Scientist: The target is the regulator of ribonuclease activity B from Pseudomonas, and the binder is a nanobody.

Target: MAILEDLMNQVPTDIDVLISLDAQGDNFNTQRDVDFVFYAKALHQGEAAVGFINDFRFGTAKLETVSEEQHRILVTIHSQITQEVILCLSGYMACLARLFDLDYDGWGCIAQRPT

Starting design: QVQLVESGGGLVQPGGSLRLSCVASGFSSSRFSYLSFGWFRQAPGKEREGLSRIYRGRRGTTSYSDSVKGRFTISRDNAKNTVYLQMNSLKPEDTAVYYCARRIGAGPGGPELYYWGQGTQVTVSS

Predicted complex (target, then binder):
């Protein structure tokens, strides 16, 4: 089952990002811009995904054509990165990728140290 | 536990070809197929330069820097947990240590968002 396999494989990848940010001293409860990255082969697929995300104000989506067959979609959400929040957001992004026929590349942010 | 081991480097004349291999241990072939990999290089006195990336997923999307586009080809064999870099039309300026890397995440971040291999030397010289 393709989407279940995607979701199951995304969890350890999300945890790898959290481990890396924790090693940098990140405070997971601090709000920050979190970037989720997708690629589309066809421009219309990217435009549909961007339109959906921006219309429902789930986050801010931007589209950039990298080449004729590669269109990058950057979705920015201002959020904390506690594990439960990230697993939900990243899982939703994996589902969106399947729905819009995109490649979900994962997420990242700039580490937020305690003040 | 997870390791990336490069091989296939060496000395080659200008215009020649080499094929680098990167074996990723610590993953099943199913898990390996959900990972994105890249090739980087670092010449003496220069910053590490991204060359090529192969994205996860069935689409097999690849990308290349302008410096190697048309000469280098990234590929993967998920059954062997291996990523390749085919390097053709090699030039003296391609001389560097070549690294395989696995991207942990995406978006902003530095070298700490990669797991790096140990590197393999490529020397292009008469």
């Amino acid at each position: 089952m393709a989407i279940l396999e995607d979701l199951m494989n995304q969890v350890p990848t999300d945890i790898d990002v959290l481990i890396s940010l924790d090693a940098q001293g990140d405070n997971f409860n601090t709000q920050r811009d979190v970037d989720f990255v997708f690629y589309a082969k066809a421009l219309h697929q990217g435009e549909a995904a961007v339109g959906f995300i921006n219309d429902f104000r789930f986050g801010t989506a931007k589209l950039e054509t990298v080449s004729e067959e590669q269109h990058r979609i950057l979705v920015t959400i201002h959020s904390q990165i506690t594990q439960e929040v990230i697993l939900c957001l990243s899982g939703y992004m994996a589902c969106l990728a399947r729905l819009f026929d995109l490649d979900y590349d994962g997420w990242g942010c700039i580490a937020q140290r305690p003040t | 536990q997870v390791q990336l081991v490069e091989s296939g480097g060496g000395l080659v004349q200008p215009g020649g070809s080499l094929r680098l291999s990167c074996v990723a241990s610590g993953f099943s072939s199913s898990r390996f197929s959900y990972l994105s990999f890249g090739w980087f290089r670092q010449a003496p006195g220069k910053e590490r330069e991204g060359l090529s990336r192969i994205y996860r997923g069935r689409r097999g999307t690849t990308s290349y820097s302008d410096s190697v586009k048309g000469r280098f080809t990234i590929s993967r064999d998920n059954a062997k947990n291996t990523v390749y870099l085919q390097m053709n039309s090699l030039k003296p300026e391609d001389t560097a240590v070549y690294y395989c890397a696995r991207r942990i995440g995406a978006g902003p971040g530095g070298p700490e968002l990669y797991y790096w291999g140990q590197g393999t030397q490529v020397t292009v010289s008469s």

How does it sit?

Colleague: Every structure and outcome here is predicted by a model rather than measured. Numbering runs sequentially along each chain, not by an antibody scheme.

CDR1 lies along the target's helical stretch from Glu5 to Thr13. CDR2 brings arginines to the acidic target residues Asp101 and Asp105. CDR3 runs beside a target strand, with binder Ala106 making backbone hydrogen bonds to target Trp107 and Gly108. Each trial mutates the best design so far, the parent.

Scientist: Binder Gly109 and Gly110, in CDR3, make no lasting contact. Does G109R+G110T show enhanced affinity over the parent?

Colleague: Yes, predicted affinity is enhanced, and this becomes the parent. Arg109 forms salt bridges with target Asp33 and Asp35, while Thr110 hydrogen-bonds to the backbone of target Cys109. Either may help anchor the loop.

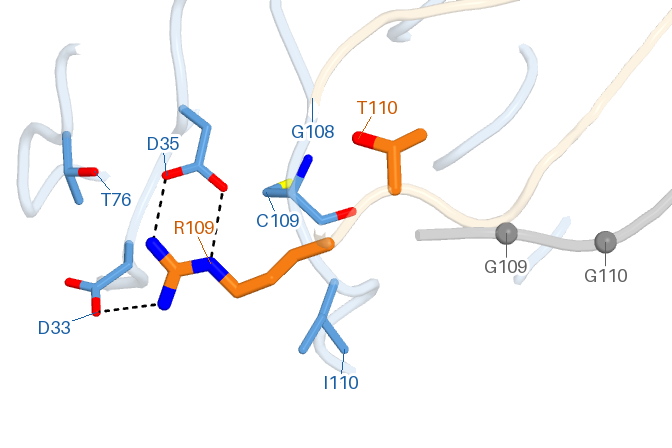
G109R+G110T near target Asp33, Asp35 and Cys109, with old residues gray, new ones orange and target residues blue. Dashes in these pictures mark polar contacts in a single prediction; the description keeps to bonds found in a majority of the models.

Scientist: In CDR1, Arg31 meets target Pro12, Thr13 and Asp16. In CDR3, Gly105 and Pro111 only graze the target. I'm deciding whether to order R31Y+G105K+P111D. Does it bind better or worse?

Colleague: Neither, it is predicted to be about the same, so the parent stays. Tyr31 replaces a salt bridge to target Asp16 with a hydrogen bond, Lys105 rests against target Val17, and Asp111 finds no partner. Gains and losses may cancel.

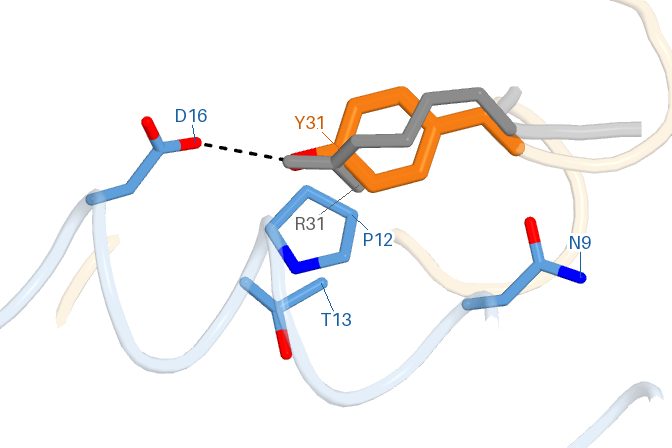
R31Y beside target Pro12, Thr13 and Asp16.

Scientist: Binder Arg109 pairs with target Asp33 and Asp35, and Thr110 bonds to the target backbone. Does R109G+T110V cost us anything?

Colleague: Yes, predicted binding drops. Val110 still lies against target Gly108, but the salt bridges and hydrogen bond vanish, suggesting that these polar contacts matter.

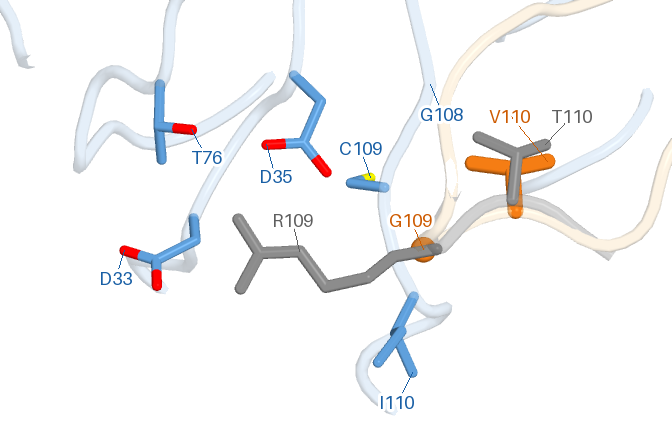
R109G+T110V beside target Asp33, Asp35 and Gly108.

Scientist: CDR2's Arg59 pairs with target Asp101 and Asp103, CDR3's Arg102 pairs with target Asp16, and Thr110 has its backbone bond. How does R59Y+R102S+T110I alter recognition?

Colleague: Modelled recognition is essentially unchanged, and the parent stays. Ser102 loses contact and Ile110 loses the bond. However, Tyr59 hydrogen-bonds to target Asp101, and binder Tyr115 to target Asp16, perhaps compensating.

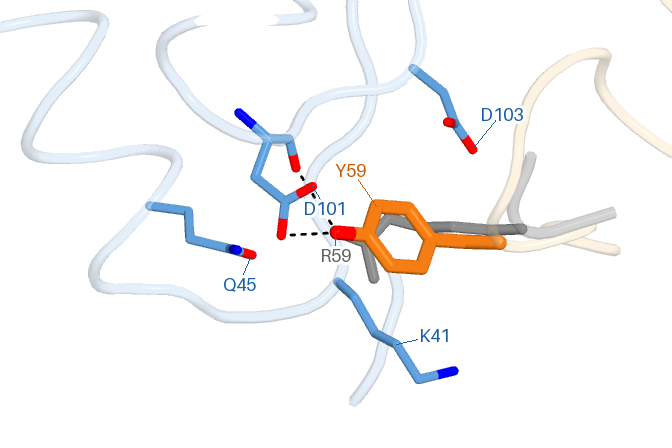
R59Y beside target Lys41, Asp101 and Asp103.

Scientist: In CDR2, Gly57 skims target Asp103 and Arg59 holds its aspartates, while CDR3's Ala106 hugs the strand. How does G57T+R59Q+A106L compare with the parent in affinity?

Colleague: It falls short in the prediction. Thr57 makes no stable contact, Gln59 loses the salt bridges, and Leu106 loses the backbone bond to target Trp107. Leucine may be too bulky for close strand pairing, though its effect isn't isolated.

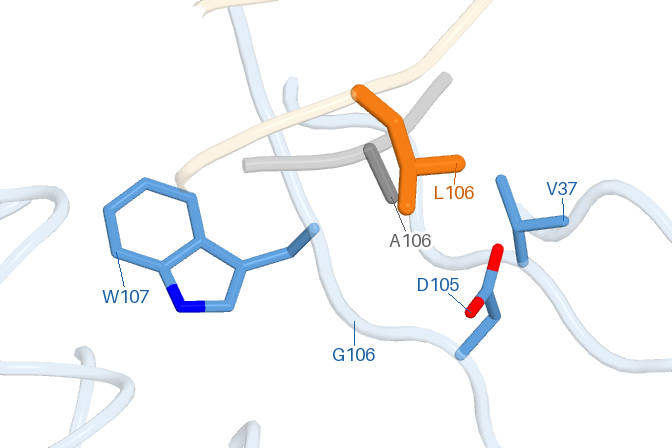
A106L beside target Val37, Gly106 and Trp107.

Scientist: CDR1's Ser36 hydrogen-bonds to target Asp105, binder Arg31 pairs with target Asp16, and binder Gly105 brushes target Val17. Does R31Y+S36T+G105K render the binder less effective?

Colleague: No, it is predicted to be more effective, and all three carry forward. Tyr31 covers target Pro12 and Thr13, and Lys105 meets target Val17. Thr36 hardly reaches target Asp105, which binder Arg103 now engages. The earlier R31Y+G105K+P111D made similar contacts, so either adding Thr36 or keeping Pro111 may make the difference.

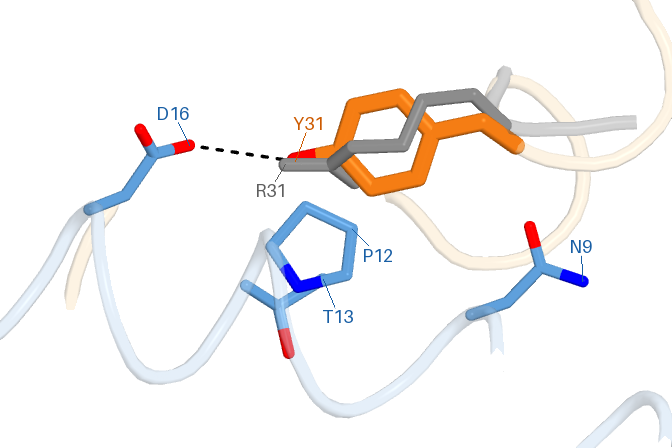
R31Y beside target Asn9, Pro12, Thr13 and Asp16.

Scientist: CDR2's Tyr55 lies against target Tyr39 and Asp105. In CDR3, Arg103 pairs with that aspartate, and Thr110 touches target Cys109 and Ile110. Does Y55G+R103I+T110V enhance affinity?

Colleague: No, predicted affinity is greatly diminished. Val110 keeps its packing, but Gly55 and Ile103 make almost no contact. Removing both a ring and a positive charge around target Asp105 is the likely cost.

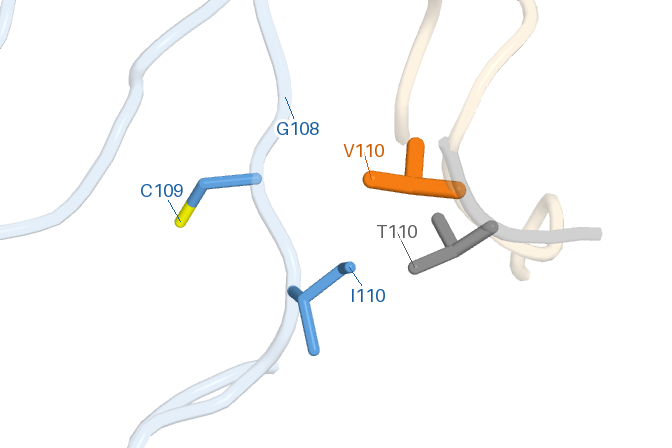
T110V beside target Gly108, Cys109 and Ile110.

Scientist: Binder Arg103 pairs with target Asp105, and binder Arg109 with target Asp33 and Asp35. Would R103F+R109K bind better or worse?

Colleague: Far worse; predicted binding drops sharply. Phe103 has no lasting contact, and Lys109 keeps only the bridge to target Asp35. These acidic sites probably suit arginine's long reach and broad charged tip.

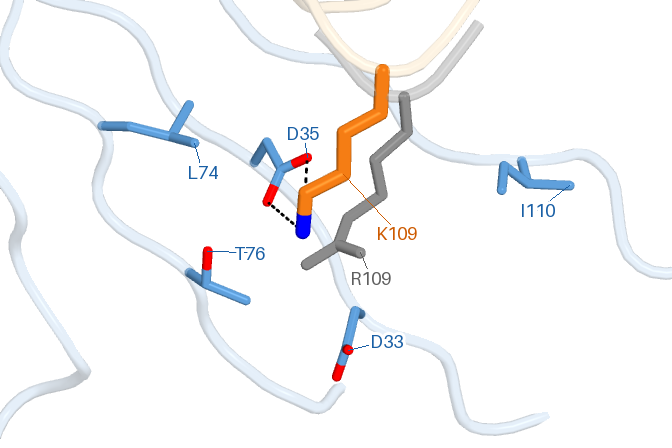
R109K beside target Asp33 and Asp35.

Scientist: In CDR3, Ile104 rests on target Asp16 and Val17, Glu112 has no partner, and Leu113 grazes target Ser20 and Gln24. Does I104V+E112Q+L113F cost us anything?

Colleague: No, it gains predicted binding and becomes the parent. Val104 keeps the same contacts, Phe113 settles against target Ser20, and Gln112 stays free. The added packing may help, as may shedding a negative charge near an acidic target.

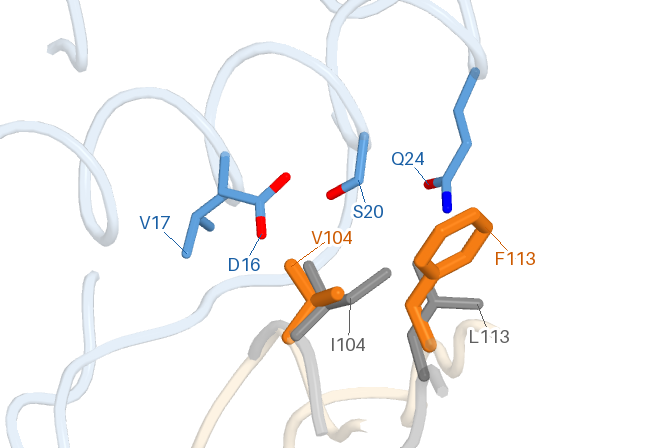
I104V+L113F beside target Asp16, Val17 and Ser20.

Scientist: CDR1's Leu35 brushes target Thr13, binder Tyr55 leans on target Tyr39 and Asp105, and binder Pro111 skims target Cys109 and Ile110. How does L35Y+Y55G+P111D alter recognition?

Colleague: Modelled recognition worsens greatly. Tyr35 gains packing against target Thr13, but Gly55 and Asp111 lose contact. Losing the Tyr55 ring, or swapping a rigid proline for an acid, could be responsible.

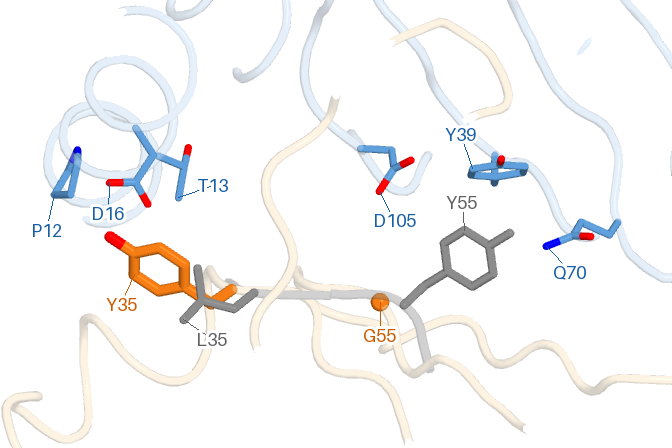
L35Y+Y55G beside target Thr13, Tyr39 and Asp105.

Scientist: Starting from those same Tyr55 and Pro111 contacts, how does Y55G+P111D alone compare with the parent?

Colleague: It falls far short in predicted affinity, so the drop doesn't require L35Y. Gly55 scarcely reaches target Asp105, and Asp111 has no partner. Binder Thr36 and Arg53 pick up that target aspartate, apparently without making up the loss.

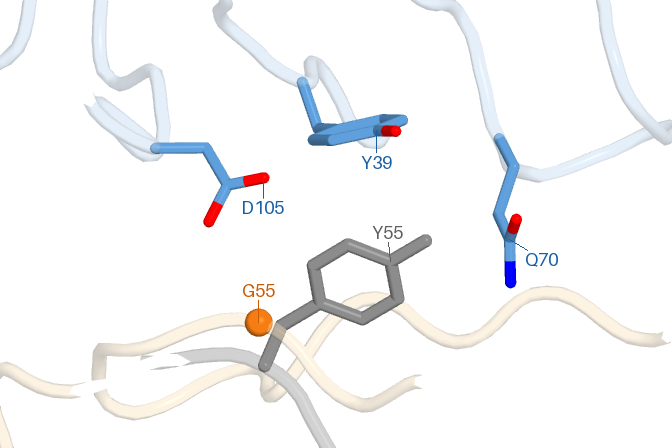
Y55G beside target Tyr39, Gln70 and Asp105.

Scientist: CDR1's Ser28 and Ser33 have no stable contacts, and binder Pro111 has only glancing ones. Does S28P+S33R+P111D make the binder less effective?

Colleague: Yes, far less effective in the model, although Arg33 gains a salt bridge to target Glu5. The contacts don't readily explain this. Moving prolines may reshape the loops, but P111D also appeared in a variant that held level, so its share is uncertain.

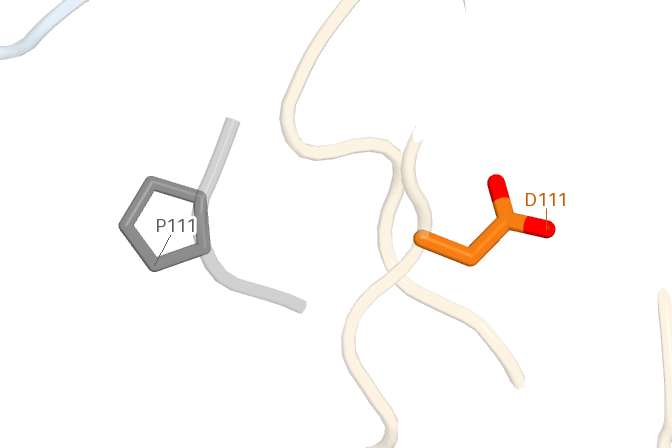
P111D, with the old binder laid onto the new pose and no target residue close enough to draw.

Scientist: Binder Tyr31 covers target Pro12 and Thr13, CDR2's Arg56 hydrogen-bonds to target Gln10 and Tyr104, and binder Arg109 holds target Asp35 and Thr76. Does Y31S+R56H+R109K enhance affinity?

Colleague: No, computed affinity is much diminished. All three shorter side chains merely graze the target, probably loosening an anchor in every CDR at once.

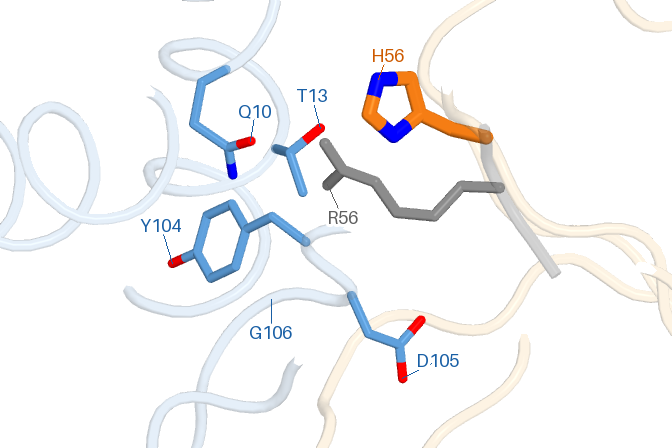
R56H beside target Gln10, Tyr104 and Asp105.

Scientist: Binder Arg59 and Arg103 hold their aspartates, and Thr110 bonds to the backbone of target Cys109. If I order R59S+R103I+T110V, should it bind better or worse?

Colleague: Worse; expected binding drops. Ser59 hydrogen-bonds to target Asp103, Ile103 loses target Asp105, and Val110 loses the backbone bond. Every variant replacing binder Arg103 fares worse, which suggests it matters, though it never changes alone.

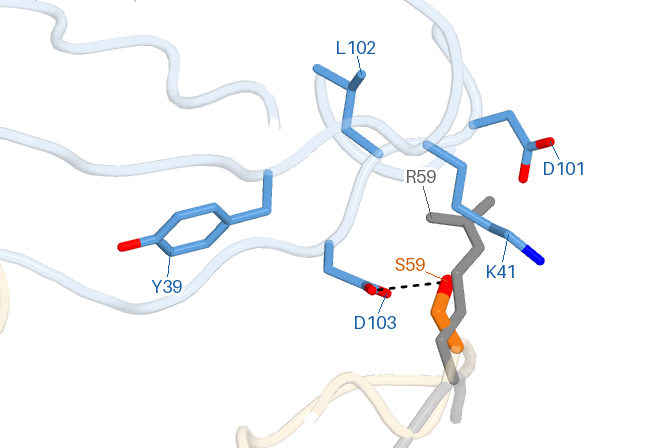
R59S beside target Asp101 and Asp103.

Scientist: Binder Tyr55 rests on target Tyr39 and Asp105, binder Arg59 pairs with target Asp101 and Asp103, and binder Lys105 touches target Val17. Does Y55R+R59S+K105G cost us anything?

Colleague: No cost; predicted binding holds, and the parent stays. Arg55 still lies against target Tyr39, Ser59 bonds to target Asp103, and Gly105 makes only faint contact. Position 55 may need a side chain long enough to pack, rather than a ring specifically.

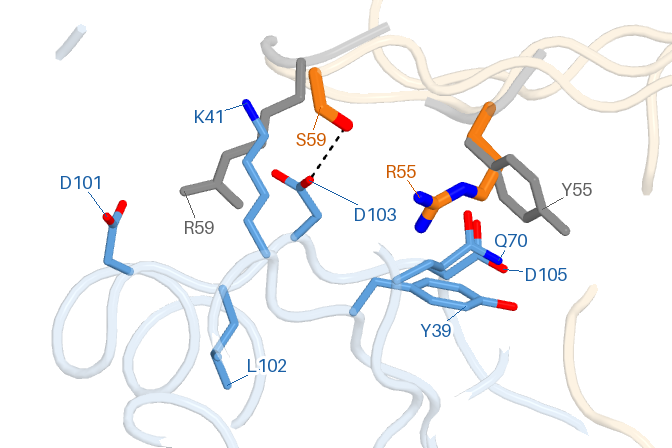
Y55R+R59S beside target Tyr39, Asp101 and Asp103.

Scientist: Which design is best overall?

Colleague: The one carrying G109R+G110T, R31Y+S36T+G105K and I104V+E112Q+L113F. It is predicted to bind far better than the start, with a confidently modelled interface.

Final design: QVQLVESGGGLVQPGGSLRLSCVASGFSSSYFSYLTFGWFRQAPGKEREGLSRIYRGRRGTTSYSDSVKGRFTISRDNAKNTVYLQMNSLKPEDTAVYYCARRVKAGPRTPQFYYWGQGTQVTVSS

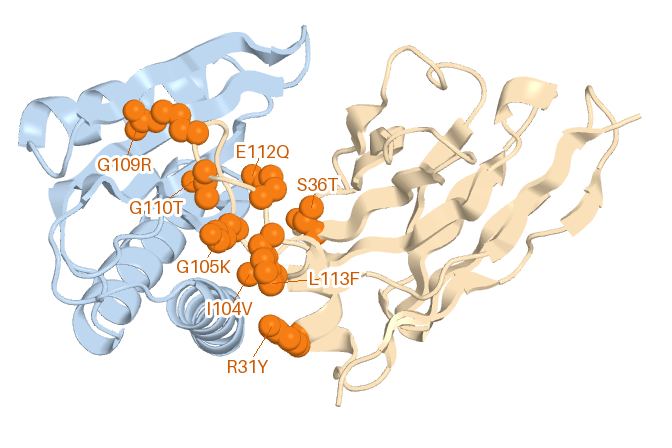
The final complex, with the target pale blue, the binder pale orange and side chains that differ from the start as orange spheres.

Scientist: So what does this target want from a binder?

Colleague: The predictions favor arginines reaching its acidic strands: binder Arg103 to target Asp105, binder Arg109 to target Asp35, and binder Arg56 to the backbone of target Tyr104. They also favor a small binder Ala106 for strand pairing, a hydroxyl at binder Thr110, and a large side chain at binder position 55 against target Tyr39. The binder's Tyr31, Tyr34, Val104 and Phe113 cover the helical surface, while its position 59 appears to accept tyrosine or serine, which keep hydrogen bonds.

Because the mutations come in groups, these assignments are inferences. On the binder, the predictions argue against glycine at 55, hydrophobic residues at 103, bulk at 106, shorter side chains at 56 and 109, and probably an acid in place of Pro111.